Reading a helical binder against a DUF721 domain, one design at a time

The target is a DUF721 domain-containing protein from Candidatus Moranbacteria, and the binder is a 66-residue minibinder. Every structure and every binding outcome here is a computed prediction from models of the two chains together, not a measurement.

Target sequence: MKSLRDLLNKKNVGKAAEADAKTIESVFFDVLGKELKNVERSDVREVKVKDKKILVRTIHPAVASEIWRKREKIKNKINEELGKETVEVIKAK

Starting binder sequence: SYIIATLYRPIDPVFDIIWNLTVSLDEEEEELSEGEIKLKKEIIEIAEEILDYLIDIVDYLKANQQ

Modelled complex:
Amino acid sequence: MKSLRDLLNKKNVGKAAEADAKTIESVFFDVLGKELKNVERSDVREVKVKDKKILVRTIHPAVASEIWRKREKIKNKINEELGKETVEVIKAK
Amino acid sequence: SYIIATLYRPIDPVFDIIWNLTVSLDEEEEELSEGEIKLKKEIIEIAEEILDYLIDIVDYLKANQQ
Repeated sequence: MKSLRDLLNKKNVGKAAEADAKTIESVFFDVLGKELKNVERSDVREVKVKDKKILVRTIHPAVASEIWRKREKIKNKINEELGKETVEVIKAK
Repeated sequence: SYIIATLYRPIDPVFDIIWNLTVSLDEEEEELSEGEIKLKKEIIEIAEEILDYLIDIVDYLKANQQ
């Protein structure tokens, strides 16, 4: 059984040496919901994180276009929340 | 709305081109020549400029629908 104490001993959140893909994806969805109120989570089919890129597959090019318009602002907000330049590029389809 | 969604339909292939070339560069780079890599990057740059232009056109059309 994994104890809460074991989780707290792992790493400082603000000092993480590297963010994993699940953390980046979670922050992406949080930022997306704040920046694009008309985009729902169900409008996004897939998020892939690779090599400082976030690749977002959507249900429709209208959604992809909304993300594309705001891609720089979304990227900057993600990096701000992570505390370092983790994401360089966001691409949608 | 399906009417608004139809306005975006012509730009779907441009999104696909950018996506497929980006994935190709991420997954196949070691198998590509320097010339192939350069060409794919140039096509992505051009396609992204086209995409920006097309999205502006759709925005104009949406703003002029009453």

The starting design lays two helices on the target. On helix 1, binder Y8, D12 and F15 rest on a patch around target P61, with F15 also reaching A64, S65 and W68. W19 covers L55, V56, R57, A92 and K93, D16 pairs with K93, and T22 and D26 meet the lysines K50, K53 and K91. On helix 2, E48, L51, D52 and I55 gather around target W68, E48 also pairs with K91, and D59 pairs with R69. The target surface is rich in positive charge, with a few oily spots and one exposed tryptophan. The starting design is the first parent sequence, and each design below is compared with the parent sequence of its moment.

What is the expected binding outcome of W19Y with I55L, relative to the parent sequence? Binding is likely improved, and the pair becomes the new parent sequence. On helix 1, W19 touches L55, V56, R57, A92 and K93 of the target, while Y19 is modelled on L55, R57 and K93 only. On helix 2, I55 touches S65, W68 and R69, and L55 keeps just S65. The contacts shrink, so they don't explain the gain, and the two mutations can't be separated.

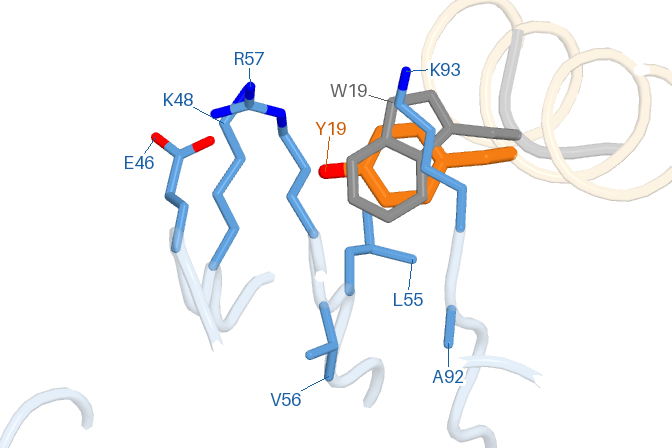
Close-up of W19Y, with the old side chain in gray, the new one in orange and target residues including L55, R57 and K93 in blue. These views use one predicted model apiece and draw its polar contacts as dashes; the text goes by what most predictions agree on, which may be fewer bonds.

Does binding rise after D26E, E27V and E48L? No, it is predicted to fall, and by a wide margin, so the parent sequence stays. In the parent sequence, D26 pairs with target K53 and its backbone bonds to K50, E27 pairs with K48, and E48 pairs with K91 while touching W68. The model no longer places the binder reliably. Two of the three mutations swap an acid for an oily side chain opposite a lysine, which probably hurts, though the set can't be divided.

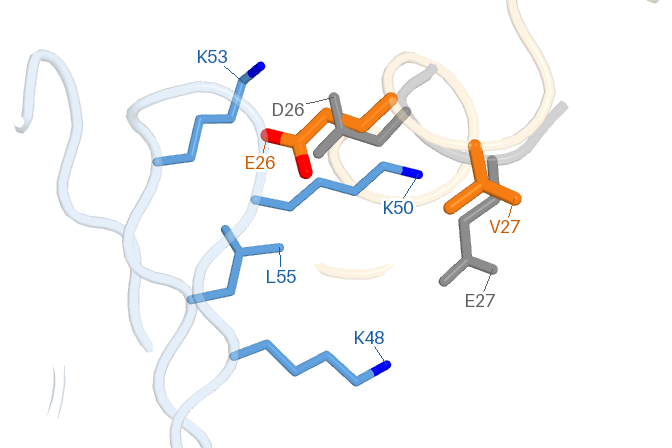
Close-up of D26E and E27V, laid onto the earlier design's pose, with target K48, K50, K53 and L55.

True or false: A5E would cost the binder some of its binding to the target. False; binding is expected to be retained at about the same level, and the parent sequence stays. A5, on helix 1, has no steady target contact, and E5 only grazes H60. Elsewhere Y8 lets go of S65 and T22 loses its hydrogen bond to K91. Position 5 probably lies too far out for its charge to matter much.

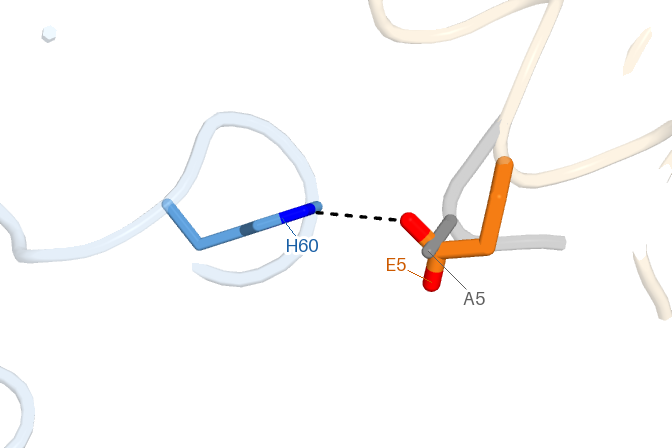
Close-up of A5E, with target H60.

Is E48L with D52M a neutral change as far as binding goes? No, it is predicted to be strongly detrimental, and the parent sequence stays. On helix 2, E48 pairs with target K91 and touches W68, while D52 hydrogen-bonds to W68. The replacements are both oily, and the model finds no dependable placement for them. Neither can form the polar contacts it replaces, a likely reason for the loss, but the share of each is unknown.

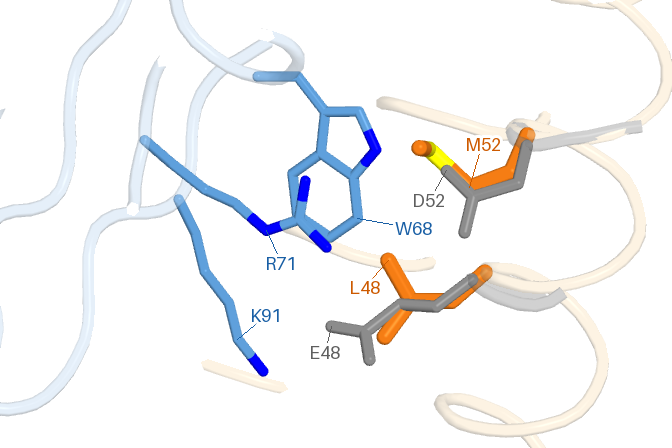
Close-up of E48L and D52M, laid onto the earlier design's pose, with target W68, R71 and K91.

What is the expected binding outcome of F15H, relative to the parent sequence? Binding is likely improved, and since this mutation stands alone, the gain belongs to it. H15 becomes part of the parent sequence. F15, on helix 1, lies against P61, A64, S65, W68 and K93. H15 gives up S65 and W68 as packing partners, but its side chain hydrogen-bonds to S65 and to the backbone of S65 and A92. N20 also gains a hydrogen bond to K93, while Y8 leaves H60. The likely reason is that histidine offers polar atoms where phenylalanine has none.

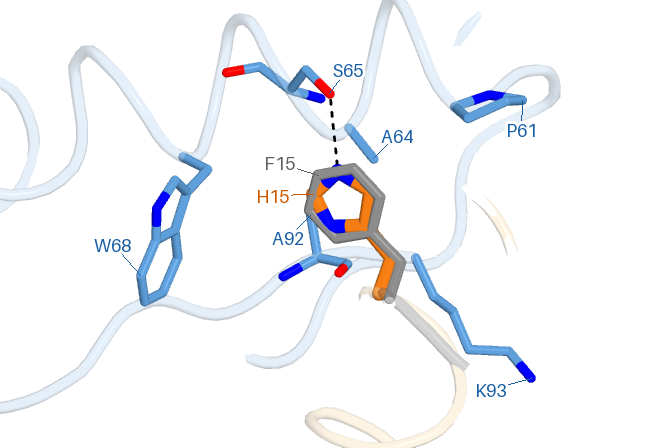
Close-up of F15H, with target residues including P61, A64, S65, A92 and K93.

Does binding rise after H15F, Y19W and K38E? No, it is predicted to fall, and the parent sequence stays. F15 regains W68 but loses every hydrogen bond H15 made. W19 touches the same five residues as Y19, and position 38, on helix 2, has no steady contact with either side chain. Hydrogen bonds from N20 to K93 and from T22 to K91 vanish too. The lost polar contacts are the plainest candidate, though three mutations came together.

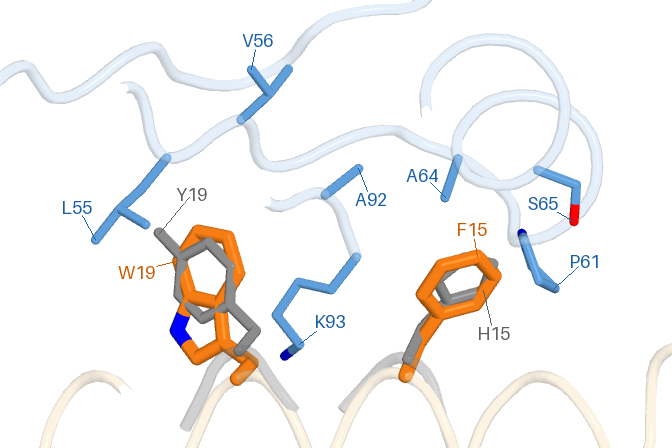
Close-up of Y19W and H15F, with target residues including L55, P61, S65, A92 and K93.

True or false: D26P, E48L and L55Q together would cost the binder some of its binding to the target. True; a large loss is predicted, and the parent sequence stays. D26 pairs with K53 and bonds to K50 through its backbone, E48 pairs with K91, and L55 touches S65 and R69. None of the three new side chains has a reliable modelled position. Proline tends to disrupt a helix, which may contribute, but E48L and L55Q are not ruled out.

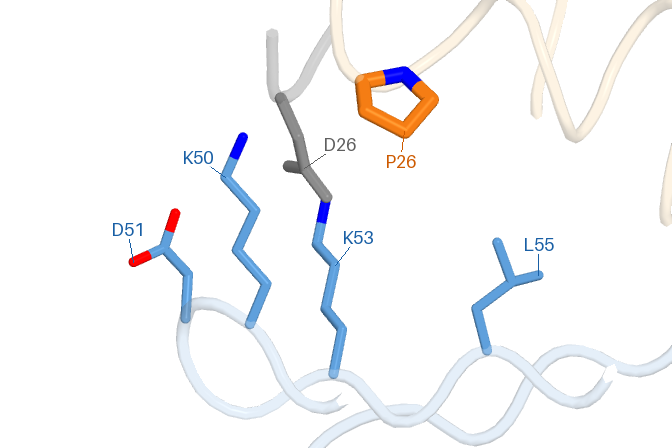
Close-up of D26P, with target K50, D51, K53 and L55.

Is the set E48D, L51Q and D52E neutral as far as binding goes? No, it is expected to be highly detrimental, and the parent sequence stays. All three sit on helix 2 near target W68, which E48 and L51 touch and D52 hydrogen-bonds. Two of the mutations keep the negative charge and change only its reach, yet the placement is lost. Length may therefore matter here as well as charge, although L51Q also trades an oily side chain for a polar one.

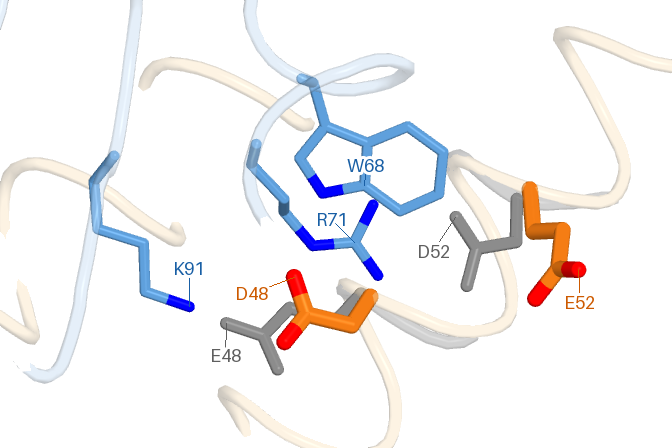
Close-up of E48D and D52E, with target W68, R71 and K91.

What is the expected binding outcome of D26E, L51A and D52N, relative to the parent sequence? Binding is likely much impaired, and the parent sequence stays. E26 still pairs with K53 but loses K50, and N52 still hydrogen-bonds to W68. A51 hardly meets W68, which L51 covers. Around them, H15 loses P61 and the backbone of A92, and T22 loses its bond to K91, though Y8 gains one to E66. Alanine's small size probably explains the weak contact at 51, but not necessarily the whole fall.

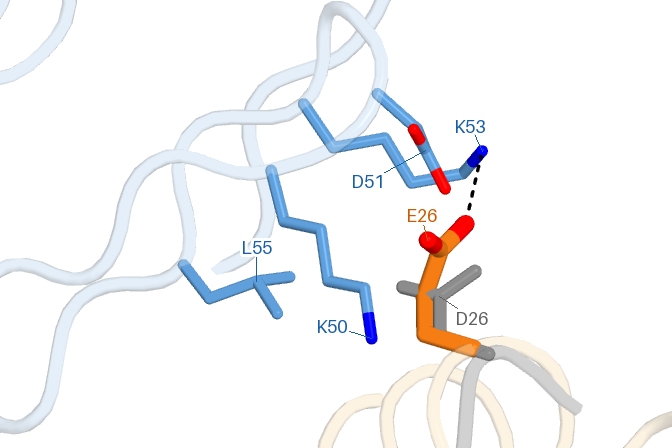
Close-up of D26E, with target K50, D51, K53 and L55.

Does binding rise after L55W? No, it is predicted to fall sharply, and the parent sequence stays. On helix 2, W55 touches the same S65 and R69 as L55. The changes are elsewhere: Y8 leaves P61 and A62, and H15 trades P61 for W68. Tryptophan is much bulkier than leucine, so it may push the neighboring contacts out of place.

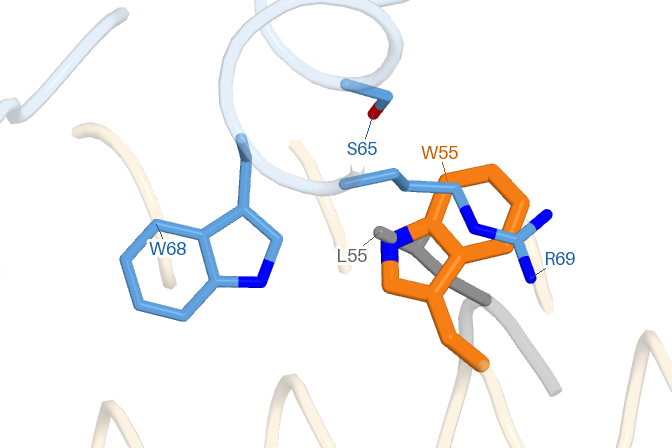
Close-up of L55W, with target S65, W68 and R69.

True or false: Y19A would cost the binder some of its binding to the target. True; the predicted loss is large, and the parent sequence stays. On helix 1, Y19 spans L55, V56, R57, A92 and K93, and A19 keeps only K93. H15 also leaves P61, D26 leaves K50, and T22 loses its bond to K91. The missing aromatic ring is the likely cause, as alanine is too small to cover that surface.

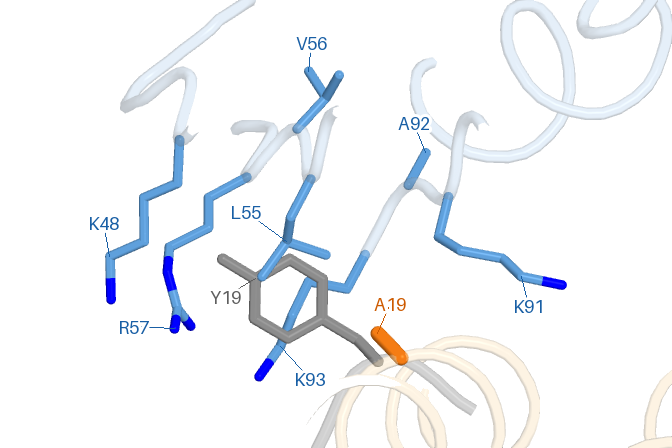
Close-up of Y19A, with target residues including L55, V56, R57, A92 and K93.

Is Y8F a neutral change as far as binding goes? Yes, it is predicted to be about neutral, and the parent sequence stays. On helix 1, Y8 and F8 both lie on P61 and A62. The two differ by one hydroxyl, which makes no listed contact in the parent sequence, so its removal plausibly costs little.

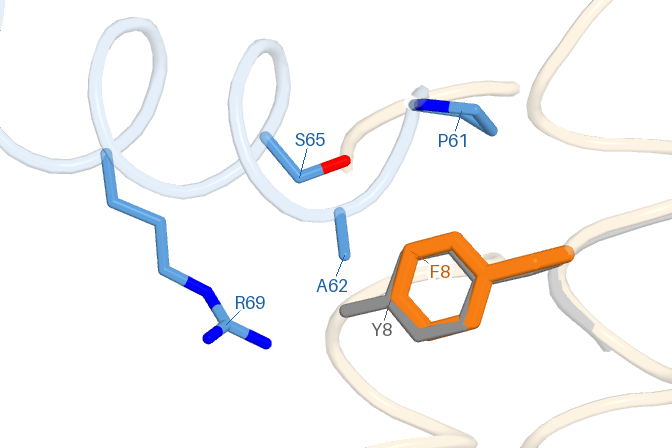
Close-up of Y8F, with target P61, A62, S65 and R69.

What is the expected binding outcome of I18F, L51K and V58I, relative to the parent sequence? Binding is likely far weaker, and the parent sequence stays. I18, on helix 1, touches K91. On helix 2, L51 covers W68 and V58 just brushes R69. No new side chain is placed with confidence. L51K puts a charge where an oily side chain met the tryptophan, a plausible problem, but the set does not isolate it.

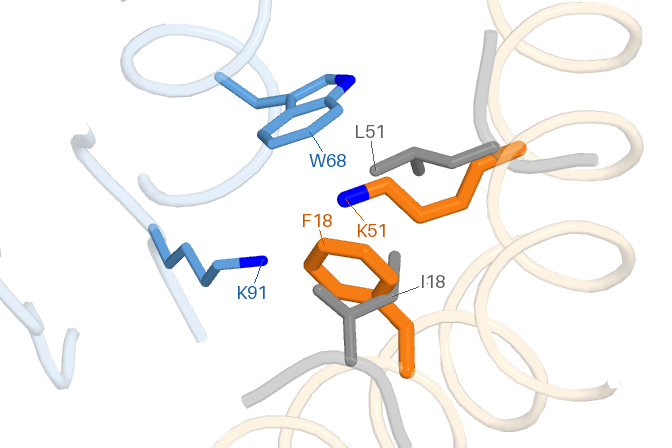
Close-up of I18F and L51K, with target W68 and K91.

Does binding rise after D12E with E48K? No, it is predicted to drop heavily, and the parent sequence stays. D12, on helix 1, rests on P61, and E48, on helix 2, pairs with K91 and touches W68. The model loses its grip on both positions. K48 would bring a positive charge toward the positive K91, so repulsion is a likely part of the loss.

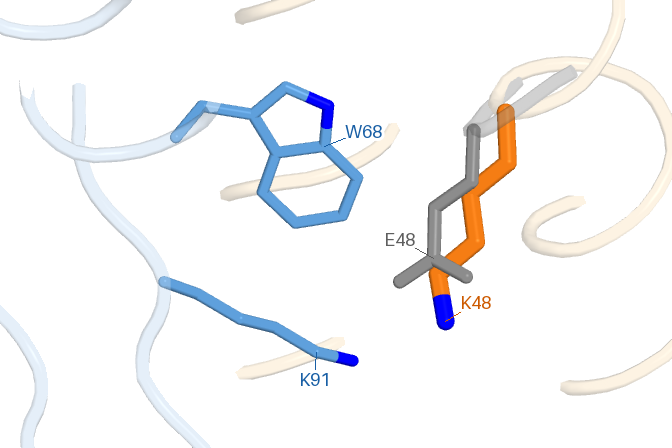
Close-up of E48K, laid onto the earlier design's pose, with target W68 and K91.

True or false: D12K, N20D and D26V together would cost the binder some of its binding to the target. False; it is predicted to gain binding, and the trio joins the parent sequence. All three sit on helix 1. K12 stays on P61, as D12 did. D20 replaces N20's hydrogen bond to K93 with a salt bridge. V26 still touches K50 and K53, losing the pairing with K53 and the backbone bond to K50, but also the like charge near D51. The new salt bridge may help, yet the gain belongs to the set.

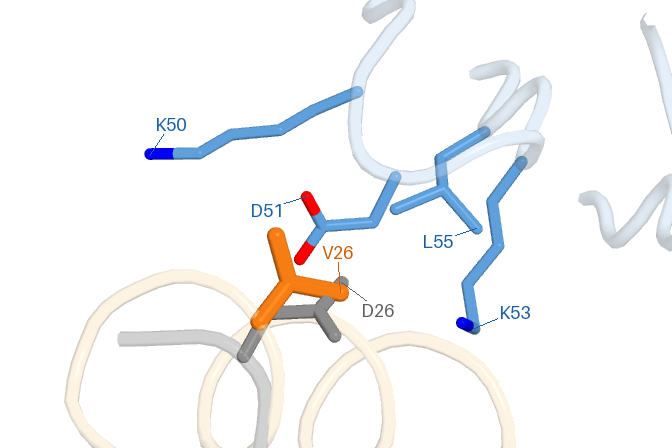
Close-up of D26V, with target K50, D51, K53 and L55.

Is T22I a neutral change as far as binding goes? No, it is expected to be severely detrimental, and the parent sequence stays. On helix 1, T22 touches K53, L55 and K91 and hydrogen-bonds to K91. I22 has no dependable modelled placement. Isoleucine lacks the hydroxyl, which may matter, but the A5E design also lost this bond and held level, so that alone is not a full explanation.

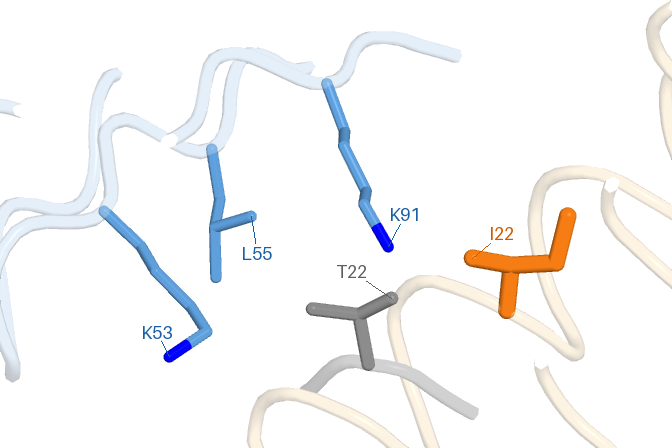
Close-up of T22I, laid onto the earlier design's pose, with target K53, L55 and K91.

What is the expected binding outcome of H15Y, relative to the parent sequence? Binding is likely much impaired, and the parent sequence stays. Y15 keeps hydrogen bonds to S65 and its backbone and gains W68, but it loses P61 and the bond to the backbone of A92. Y19 leaves A92 as well, while D16 gains a salt bridge with K93. Tyrosine is larger than histidine and may not fit the same space.

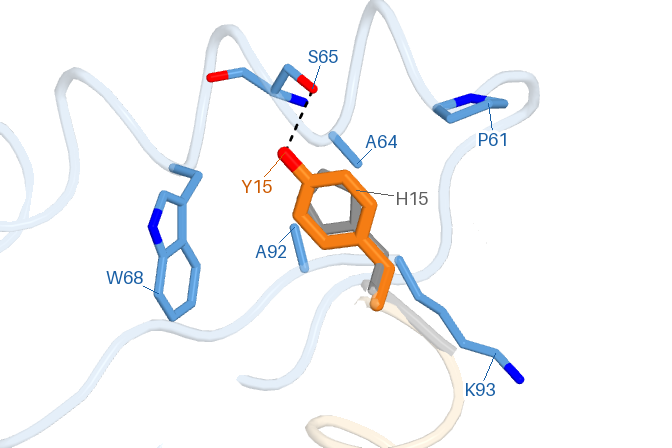
Close-up of H15Y, with target residues including P61, A64, S65, W68 and A92.

Does binding rise after K62E? No, it is predicted to stay flat, and the parent sequence stays. K62, late in helix 2, sits near R69 with the same charge. E62 removes that mild conflict but makes no steady contact of its own, which fits the lack of change.

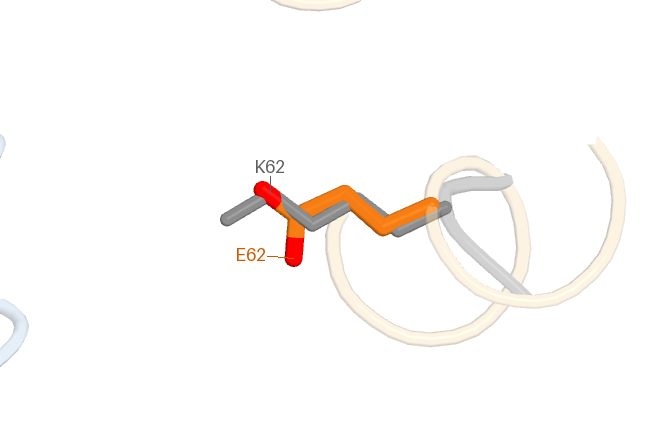
Close-up of K62E, where no target residue is close enough to be drawn.

True or false: H15N with L55A would cost the binder some of its binding to the target. True; a large loss is predicted, and the parent sequence stays. N15 keeps only K93, losing all of H15's hydrogen bonds, and A55 keeps R69 but not S65. D52 gains a salt bridge with R71, which does not make up the difference. Both new side chains are smaller, so lost coverage is a likely reason, shared between them.

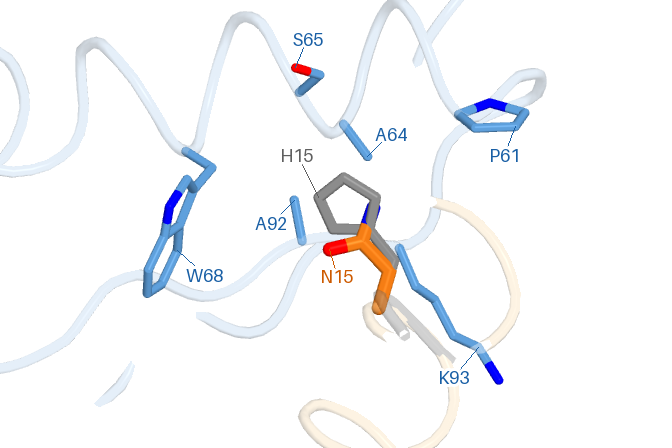
Close-up of H15N, with target residues including P61, A64, S65, A92 and K93.

The best design is therefore the parent sequence that carries W19Y, I55L, F15H, D12K, N20D and D26V. It is predicted to bind far better than the starting design.

Best binder sequence: SYIIATLYRPIKPVHDIIYDLTVSLVEEEEELSEGEIKLKKEIIEIAEEILDYLLDIVDYLKANQQ

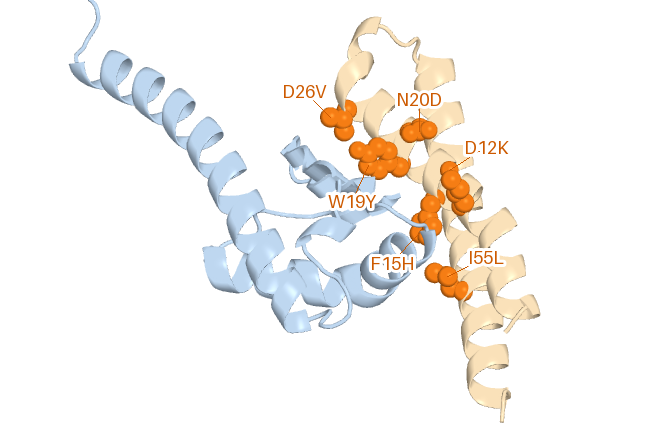
The whole final complex, with the target in pale blue, the binder in pale orange and the side chains that differ from the start as orange spheres.

What does this target want from a binder? The predictions favor histidine at 15, where it can hydrogen-bond around S65 and A92; tyrosine alone fares far worse there, and phenylalanine and asparagine lose ground in mixed sets. They favor a broad aromatic at 19, with tyrosine doing well and alanine failing, and threonine at 22, facing K91. At 55 they favor leucine over the much larger tryptophan. Position 8 needs an aromatic ring's coverage of P61 and A62 less clearly, since only phenylalanine was tried, but its hydroxyl seems dispensable.

Around W68 and K91, glutamate at 48, leucine at 51 and aspartate at 52 look worth keeping: every set that changes them does far worse, though none isolates one position. An acid at 20 can pair with K93, and valine is accepted at 26, both with credit shared. Positions 5 and 62 tolerate a change to glutamate. What to avoid, on these predictions, is a positive charge facing K91, oily replacements for the acids near the lysines without a test of each alone, and side chains at 15, 19 or 55 that are much too large or too small for their place.